Nanobody substitutions against an EfeO-type cupredoxin-like domain

The binder covers a patch of strands and loops on an EfeO-type cupredoxin-like domain-containing protein from Burkholderiales, where valines, prolines and methionines lie beside lysines and glutamates. All structures and binding effects here are computed predictions, and experiments might show something different.

Target sequence: MAAVLALGLYVSQAVAQESPVVSIKEFMFVPMSTTIKAGSTVTWKNLDDEAHSIIAEGGLFRSDALDQNGTFSFRFDKPGVYKVVCGLHPNMKETITVE

Starting binder, a nanobody of 126 residues: QVQLVESGGGLVQAGGSLRLSCAASGNILNVYLMGWYRQTPGSQRELVATIYIDAGTGAGNTNYVDSVKGRFTISGDNAKNTVYLQMSSLKPEDTAVYYCNLFEVVVTLGEEYDYWGQGTQVTVSS

A model of the two together, with the target as the first chain:
């Protein structure tokens, strides 16, 4: 009597990465503090009439100037704390925490 | 839904002061931007002042249009979900309907919500 063993190979699937959005409105990042998992892509959307840009302190990335409704995206693969500023308005700051 | 109720408008002589209040109620996220905008007939609604609100840490960064810097102060009371606009040294050109605004983002969905009050009239006579 041949026993047929069902091969129950389960491949653990990686949890889907989040794609968080940070808005720029009234010369502020909304939210000003965002926590994401490593491998997530953050998208910034400029809602102001004024141009803004997205710059990581330390030089990890720099966007072009974004006009109204312009977007910029960046994928954060490495855990850490990243300070992000507007290049056109240096007092506009936020923090992205990658875990 | 979020509802906004403004109060504190009225008639005041030039050089006088008023304090506007805006109470927010409903399903408000932990982080939101509140502000005051104003509008005169025939013009677009313009920014006056904004304040960043975090329910866990309290009221944060503020922003003002240049024409009101040093005269107006925006502040928040987290316990009441209320923001205030203290207006001092009022000028006739400050005459407008003042609207309260609340803006929030559901970060994971990228959904933006923008709520407005019905407005309160501020009239500054010379």
């Amino acid at each position: 009597m041949a026993a047929v063993l069902a091969l129950g190979l389960y491949v653990s699937q990686a949890v889907a990465q989040e794609s968080p959005v940070v808005s720029i409105k009234e010369f502020m990042f909304v939210p000003m503090s965002t926590t994401i998992k490593a491998g997530s892509t953050v998208t910034w959307k400029n809602l102001d009439d004024e141009a803004h840009s997205i710059i990581a302190e330390g030089g990890l990335f720099r966007s072009d100037a974004l006009d109204q409704n312009g977007t910029f995206s960046f994928r954060f693969d490495k855990p850490g704390v990243y300070k992000v500023v507007c290049g056109l308005h240096p007092n506009m700051k936020e923090t992205i925490t990658v875990e | 839904q979020v509802q906004l109720v403004e109060s504190g408008g009225g008639l005041v002589q030039a050089g006088g002061s008023l304090r506007l209040s805006c109470a927010a109620s409903g399903n408000i996220l932990n982080v939101y931007l509140m502000g005051w905008y104003r509008q005169t007939p025939g013009s677009q609604r313009e920014l006056v002042a904004t304040i960043y609100i975090d329910a866990g840490t309290g009221a944060g960064n503020t922003n003002y249009v240049d024409s009101v810097k040093g005269r107006f102060t925006i502040s928040g009371d987290n316990a009441k979900n209320t923001v205030y606009l203290q207006m001092s040294s009022l000028k006739p050109e400050d005459t407008a309907v003042y609207y309260c605004n609340l803006f929030e983002v559901v970060v994971t969905l990228g959904e933006e919500y923008d709520y407005w009050g019905q407005g309160t009239q501020v009239t500054v006579s010379s």

Numbering is sequential along each chain and follows no antibody scheme. At the start, binder Tyr37, Leu47, Thr50 and Asn63 gather around target Glu26, while binder Val31, Leu33, Tyr52 and Asn61 lie along the target stretch from Lys25 to Met32. CDR3 pairs with the backbone of target Val21 and forms salt bridges with target Lys25 and Lys45. This nanobody is the first working design, the best so far, on which substitutions are made and against which they are judged.

Design 1 carries V105I in CDR3; the binder is now predicted to bind the target less readily. Binder Val105 only grazes target Val21, Ser23 and Val30. Isoleucine adds a carbon, but the variant cannot be placed reliably on the target, so contacts do not explain the decline.

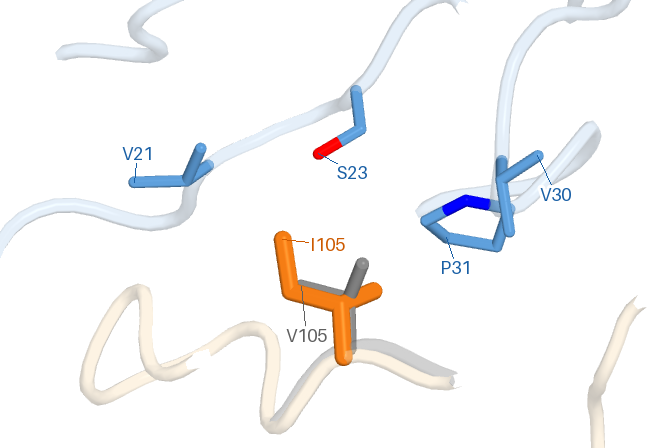
V105I beside target Val21, Ser23, Val30 and Pro31, with the old side chain gray, the new one orange and target residues blue. Only one of the repeated predictions is pictured each time, with dashes for its possible hydrogen bonds; the text counts only contacts that most of the models share.

Design 2 combines V31Y in CDR1 with Y52S in CDR2, and predicted affinity goes down sharply. Both original residues rest against target Pro31, and Tyr52 also covers target Met32 and hydrogen-bonds to its backbone. The variant's binding geometry is uncertain. Crowding at binder position 31 and loss of the ring at 52 are both plausible causes.

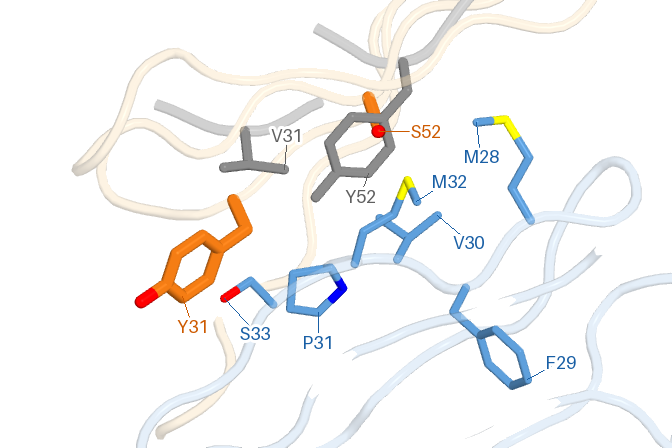
V31Y and Y52S along the target stretch from Met28 to Ser33.

In design 3, the CDR3 pair V107Q and T108W is modelled as a strongly affinity-enhancing change. Binder Gln107 keeps the valine's packing against target Pro20 and Pro31 and its backbone pairing with Val21, and adds hydrogen bonds to the Val21 backbone and to target Thr34. Where binder Thr108 only brushes target Glu18 and Ser19, tryptophan lies against Glu18 and Pro20. Binder Leu33 loses contact with target Glu26, and binder Glu112 its hydrogen bond to target Ser23. The longer amide and the broad ring may both help, but their shares cannot be separated. This becomes the working design.

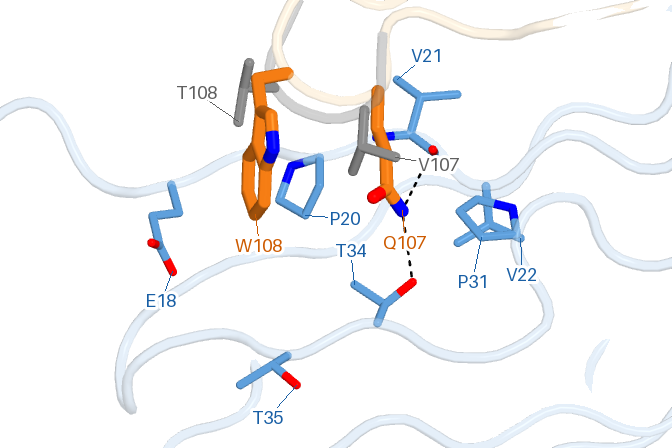
V107Q and T108W with target Glu18, Pro20, Val21, Pro31 and Thr34.

Incorporating V105I and V106D in CDR3, as design 4 does, is expected to boost affinity. Binder Ile105 turns the valine's glancing contact into packing against target Val21 and Val30, a natural match of nonpolar side chains. Binder position 106 makes no lasting target contact as either residue. Since V105I alone is unfavorable in the starting nanobody, the gain may depend on Asp106 or on the altered neighbors at 107 and 108. Both substitutions are carried forward.

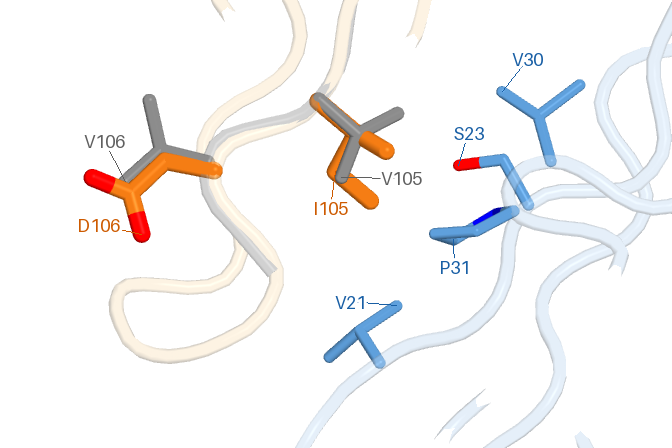
V105I and V106D with target Val21, Ser23, Val30 and Pro31.

Design 5 carries T50V in CDR2; the modelled binder now binds the target more readily. Both side chains sit against target Glu26, and they have nearly the same shape, with a methyl replacing the hydroxyl. That hydroxyl makes no hydrogen bond to the target, so a nonpolar group may be a better neighbor for the glutamate's carbon chain. Val50 joins the working design.

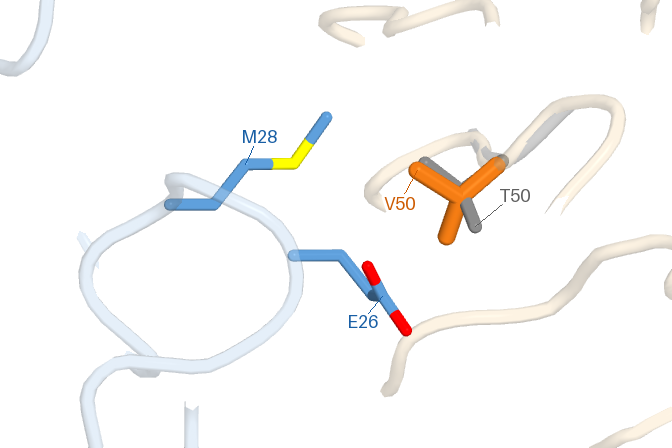
T50V beside target Glu26 and Met28.

Predicted affinity for design 6, the G110A variant, stays about the same. In CDR3, Gly110 scarcely reaches target Val21, whereas the alanine methyl rests on it. This small added contact apparently counts for little, and the working design keeps glycine.

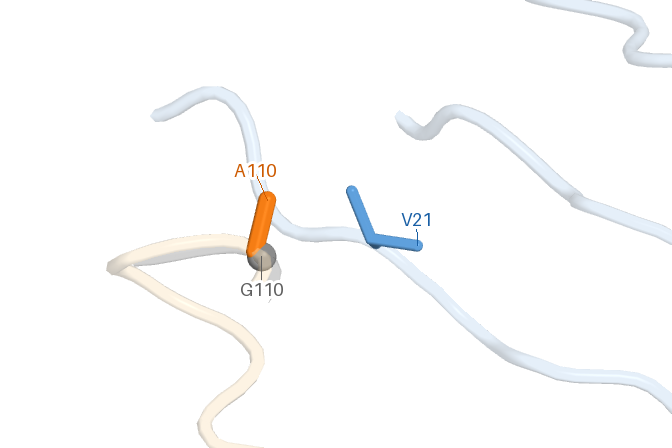
G110A beside target Val21.

In design 7, F103V with I105M in CDR3 is computed to be a strongly affinity-reducing change. Binder Phe103 spans target Ser23, Lys25, Val30 and Leu47, while valine only skims Lys25. Binder Met105 keeps target Val30 but trades Val21 for Ser23. The salt bridges from binder Glu112 and Asp114 also disappear, as does the packing of binder Tyr37 against target Glu26. Removing the ring may loosen its surroundings, though the methionine could contribute. Neither is kept.

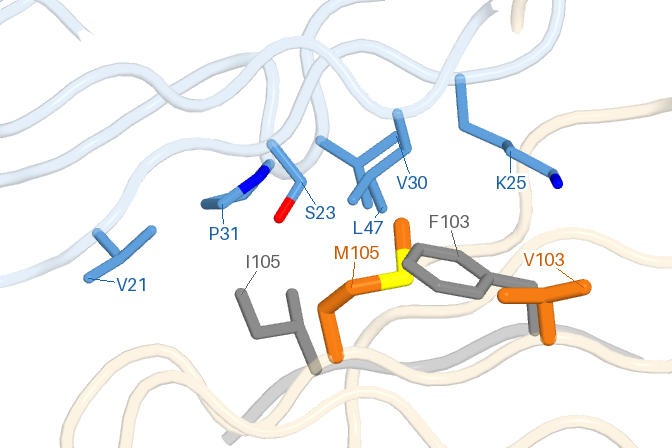
F103V and I105M with target Val21, Ser23, Lys25, Val30 and Leu47.

Incorporating V50N in CDR2 and Q107V in CDR3, in design 8, is predicted to reduce affinity greatly. Binder Asn50 has only marginal contact with target Glu26 and Met28, in place of the valine's packing on Glu26. Binder Val107 lies against target Pro20, Val21 and Pro31 and retains the backbone pairing, but lacks the glutamine's extra hydrogen bonds. Binder Leu33 also moves from target Val30 to Met28. Either substitution could account for the decline, and both are dropped.

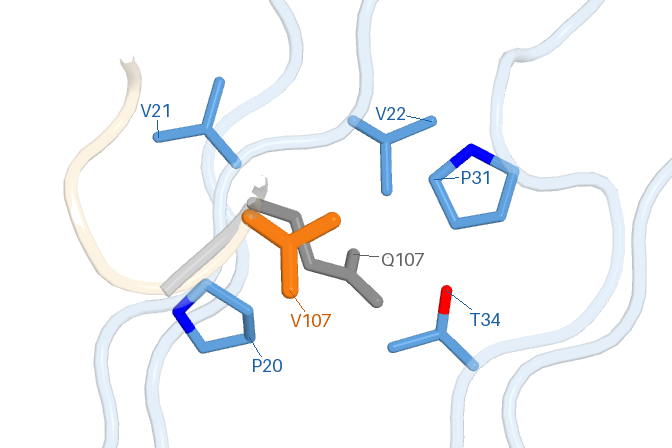
Q107V with target Pro20, Val21, Val22, Pro31 and Thr34.

Design 9 carries L33S in CDR1 and W108I in CDR3; the binder is now expected to bind far less readily. In the working design, Leu33 meets target Lys25 and Val30, and Trp108 reaches target Glu18, Pro20 and Ile36. Neither smaller replacement holds a stable contact. The binder shifts on the target, and its Tyr52 leaves target Met28. Losing support at separate sites probably unsettles the interface, and the working design stands.

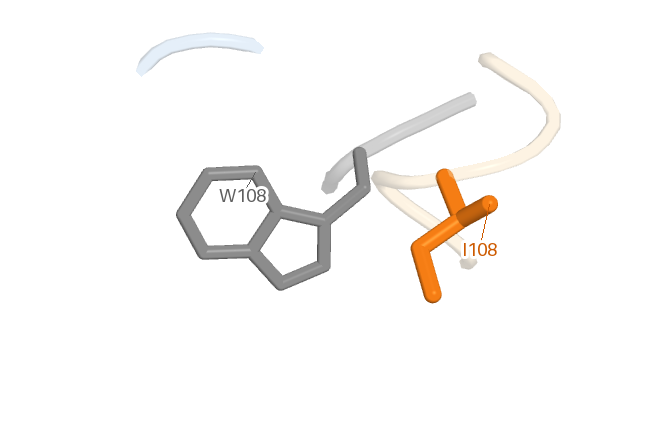
W108I, with the old binder laid onto the new pose and no target residue near enough to draw.

Predicted affinity for design 10, the F103Q variant, goes down steeply. Of the target residues under the ring, Ser23, Lys25, Val30 and Leu47, glutamine retains only Lys25. Binder Ile105 leaves target Val21 for Lys25 and Leu47, and binder Gln107 loses target Pro20. At target Glu26, binder Leu33 gains packing while Tyr37 loses it. This design isolates position 103 and suggests that a flexible amide cannot replace the broad aromatic face that seats CDR3. Phe103 stays.

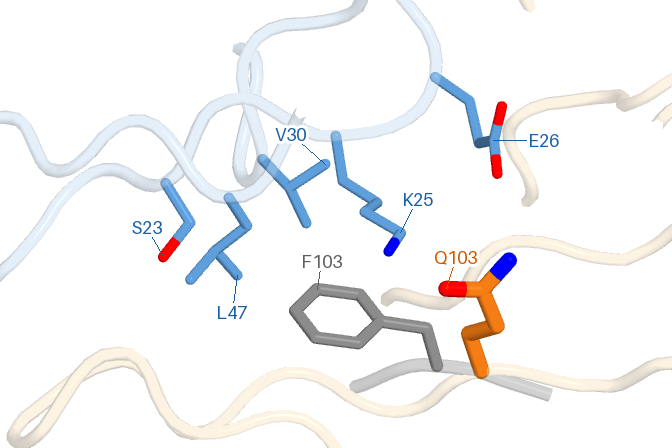
F103Q with target Ser23, Lys25, Glu26, Val30 and Leu47.

In design 11, I105S is modelled as a roughly affinity-neutral change. This CDR3 position gives up its packing against target Val21 and Val30 and instead hydrogen-bonds to target Ser23. The surface offers both nonpolar and polar partners here, and one interaction may compensate for the other. The working design retains Ile105.

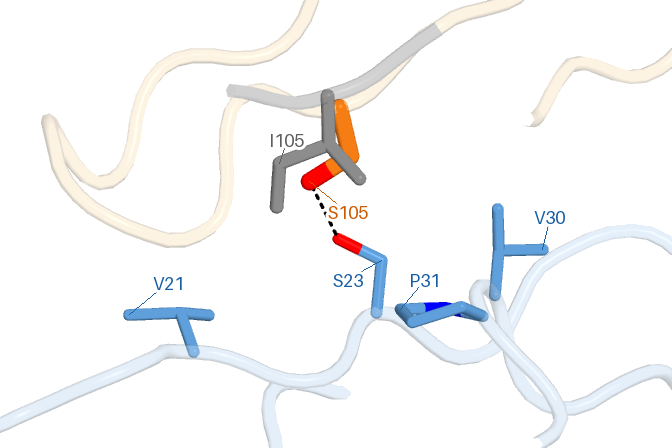
I105S with target Val21, Ser23, Val30 and Pro31.

Incorporating Y52S in CDR2 and E112W in CDR3, in design 12, is expected to reduce affinity by a large margin. Binder Tyr52 by now covers target Met28, Val30, Pro31 and Met32 and bonds to the Met32 backbone, whereas serine merely brushes the methionines. Binder Trp112 keeps contact with target Leu47 but cannot form the salt bridge to Lys45. Packing also rearranges: target Val30 loses binder Phe103 and Ile105 and gains Val31, target Met28 gains binder Val50, and target Glu26 loses binder Tyr37. Y52S again accompanies a steep fall, which points to the ring without isolating it. Neither substitution is kept.

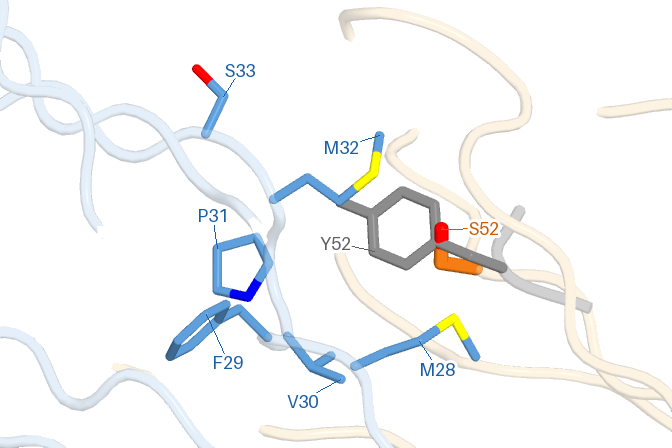
Y52S along the target stretch from Met28 to Ser33.

Design 13 carries V50I in CDR2 and E112D in CDR3; the binder is predicted to bind much as before. Binder Ile50 sits against target Glu26 as valine does. The shorter Asp112 loses the salt bridge to target Lys45 and hardly reaches target Leu47. That bridge therefore seems dispensable, unless the isoleucine offsets its loss. The working design is unchanged.

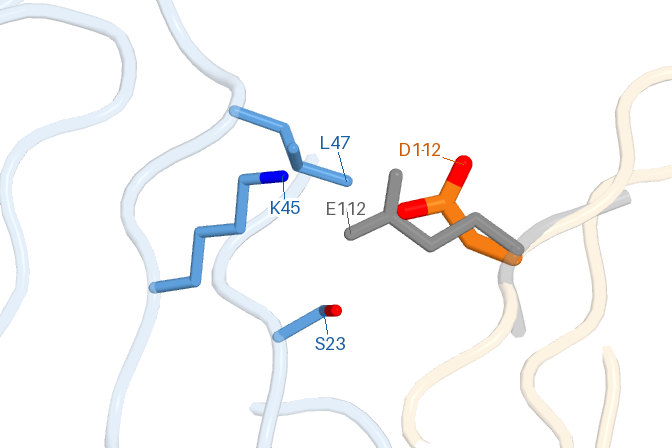
E112D with target Ser23, Lys45 and Leu47.

Predicted affinity for design 14, the Q107M variant, stays about level. Methionine keeps this CDR3 position's backbone pairing with target Val21 and its packing against Pro20 and Pro31. It replaces the glutamine's additional hydrogen bonds to target Val21 and Thr34 with packing on the same residues, while binder Tyr37 loses its packing against target Glu26. Reaching as far as Thr34 may thus matter more than polarity. Gln107 remains.

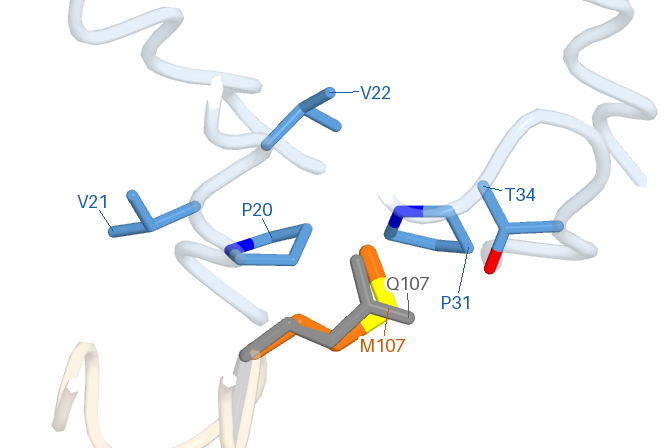
Q107M with target Pro20, Val21, Val22, Pro31 and Thr34.

In design 15, L33R in CDR1 with Y52P in CDR2 is computed to be a strongly affinity-reducing change. Where binder Leu33 meets target Lys25 and Val30, arginine lies against Lys25 and Glu26 and bonds to the Lys25 backbone, but brings its positive charge close to the lysine's. Binder Pro52 keeps target Met28 and Met32 while losing Val30, Pro31 and the hydrogen bond to the Met32 backbone. Binder Asn63 also loses its bond to the backbone of target Glu26. Charge repulsion and reduced coverage are both likely costs, and the pair is dropped.

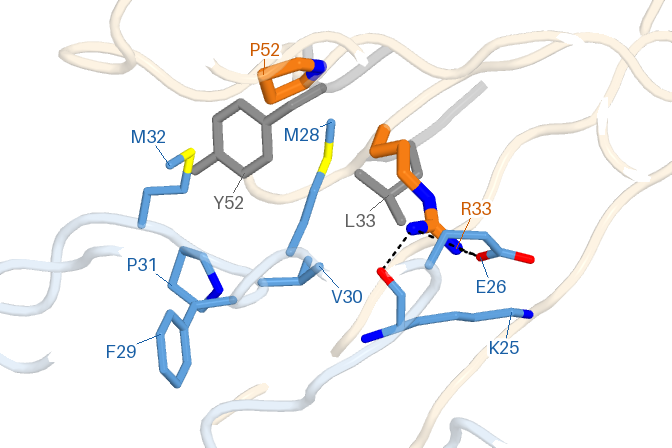
L33R and Y52P with target Lys25, Glu26, Met28, Val30, Pro31 and Met32.

Incorporating V50R in CDR2, in design 16, is predicted to reduce affinity. Arginine keeps the valine's contact with target Glu26, bonds to its backbone and reaches target Met28, but forms no salt bridge. Meanwhile, binder framework residues Leu47 and Asn63 lose their packing and hydrogen bond, respectively, to that glutamate. The long side chain appears to displace existing partners, so an opposite charge nearby is no guarantee of benefit. Val50 is retained.

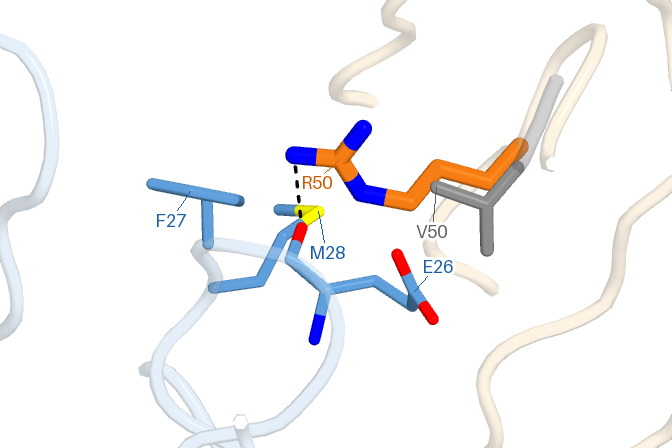
V50R with target Glu26, Phe27 and Met28.

Design 17 carries D114L in CDR3; the modelled binder binds about as readily as before. Binder Asp114 forms a salt bridge with target Lys25, which leucine only grazes. Such a bridge may bring little net gain because water also stabilizes the separated charges. The working design keeps Asp114.

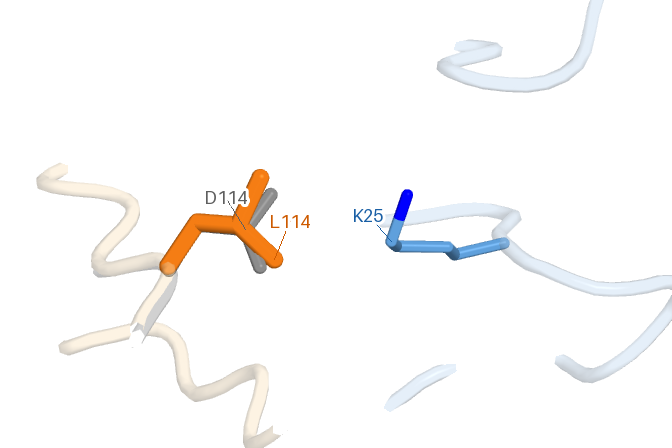
D114L beside target Lys25.

The best design overall is design 5, which carries T50V, V105I, V106D, V107Q and T108W. It is predicted to bind far better than the starting nanobody, and its interface is modelled with confidence.

Final sequence: QVQLVESGGGLVQAGGSLRLSCAASGNILNVYLMGWYRQTPGSQRELVAVIYIDAGTGAGNTNYVDSVKGRFTISGDNAKNTVYLQMSSLKPEDTAVYYCNLFEIDQWLGEEYDYWGQGTQVTVSS

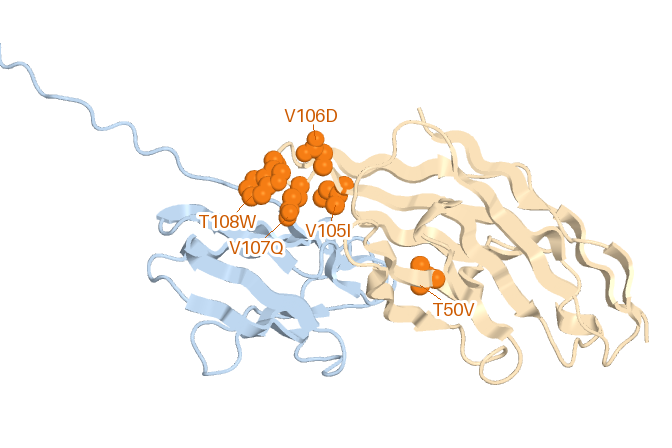
The whole final complex, with the target pale blue, the binder pale orange and the side chains that differ from the start shown as orange spheres.

Against this target, the predictions favor broad side chains laid over its nonpolar surfaces. The clearest case is binder Phe103, across target Ser23, Lys25, Val30 and Leu47. They also favor keeping binder Tyr52 over target Met28 to Met32, binder Trp108 against target Glu18, Pro20 and Ile36, and binder Leu33 beside target Lys25, although that evidence comes only from paired substitutions. Binder position 107 does well with a long side chain, glutamine or methionine, that reaches target Thr34 while the backbone pairs with target Val21. Binder position 50 suits a compact nonpolar residue, valine or probably isoleucine, that leaves room for the framework around target Glu26.

There is more latitude elsewhere in the binder: position 105 accepts serine as well as isoleucine, 110 accepts alanine, and the salt bridge from either 112 or 114 can go with little predicted change. The predictions weigh against replacing the ring at 103 with a smaller side chain and against arginine at 50. With less certainty, they also disfavor shrinking 52 or 108, placing asparagine at 50, and putting serine or a positive charge at 33, next to target Lys25.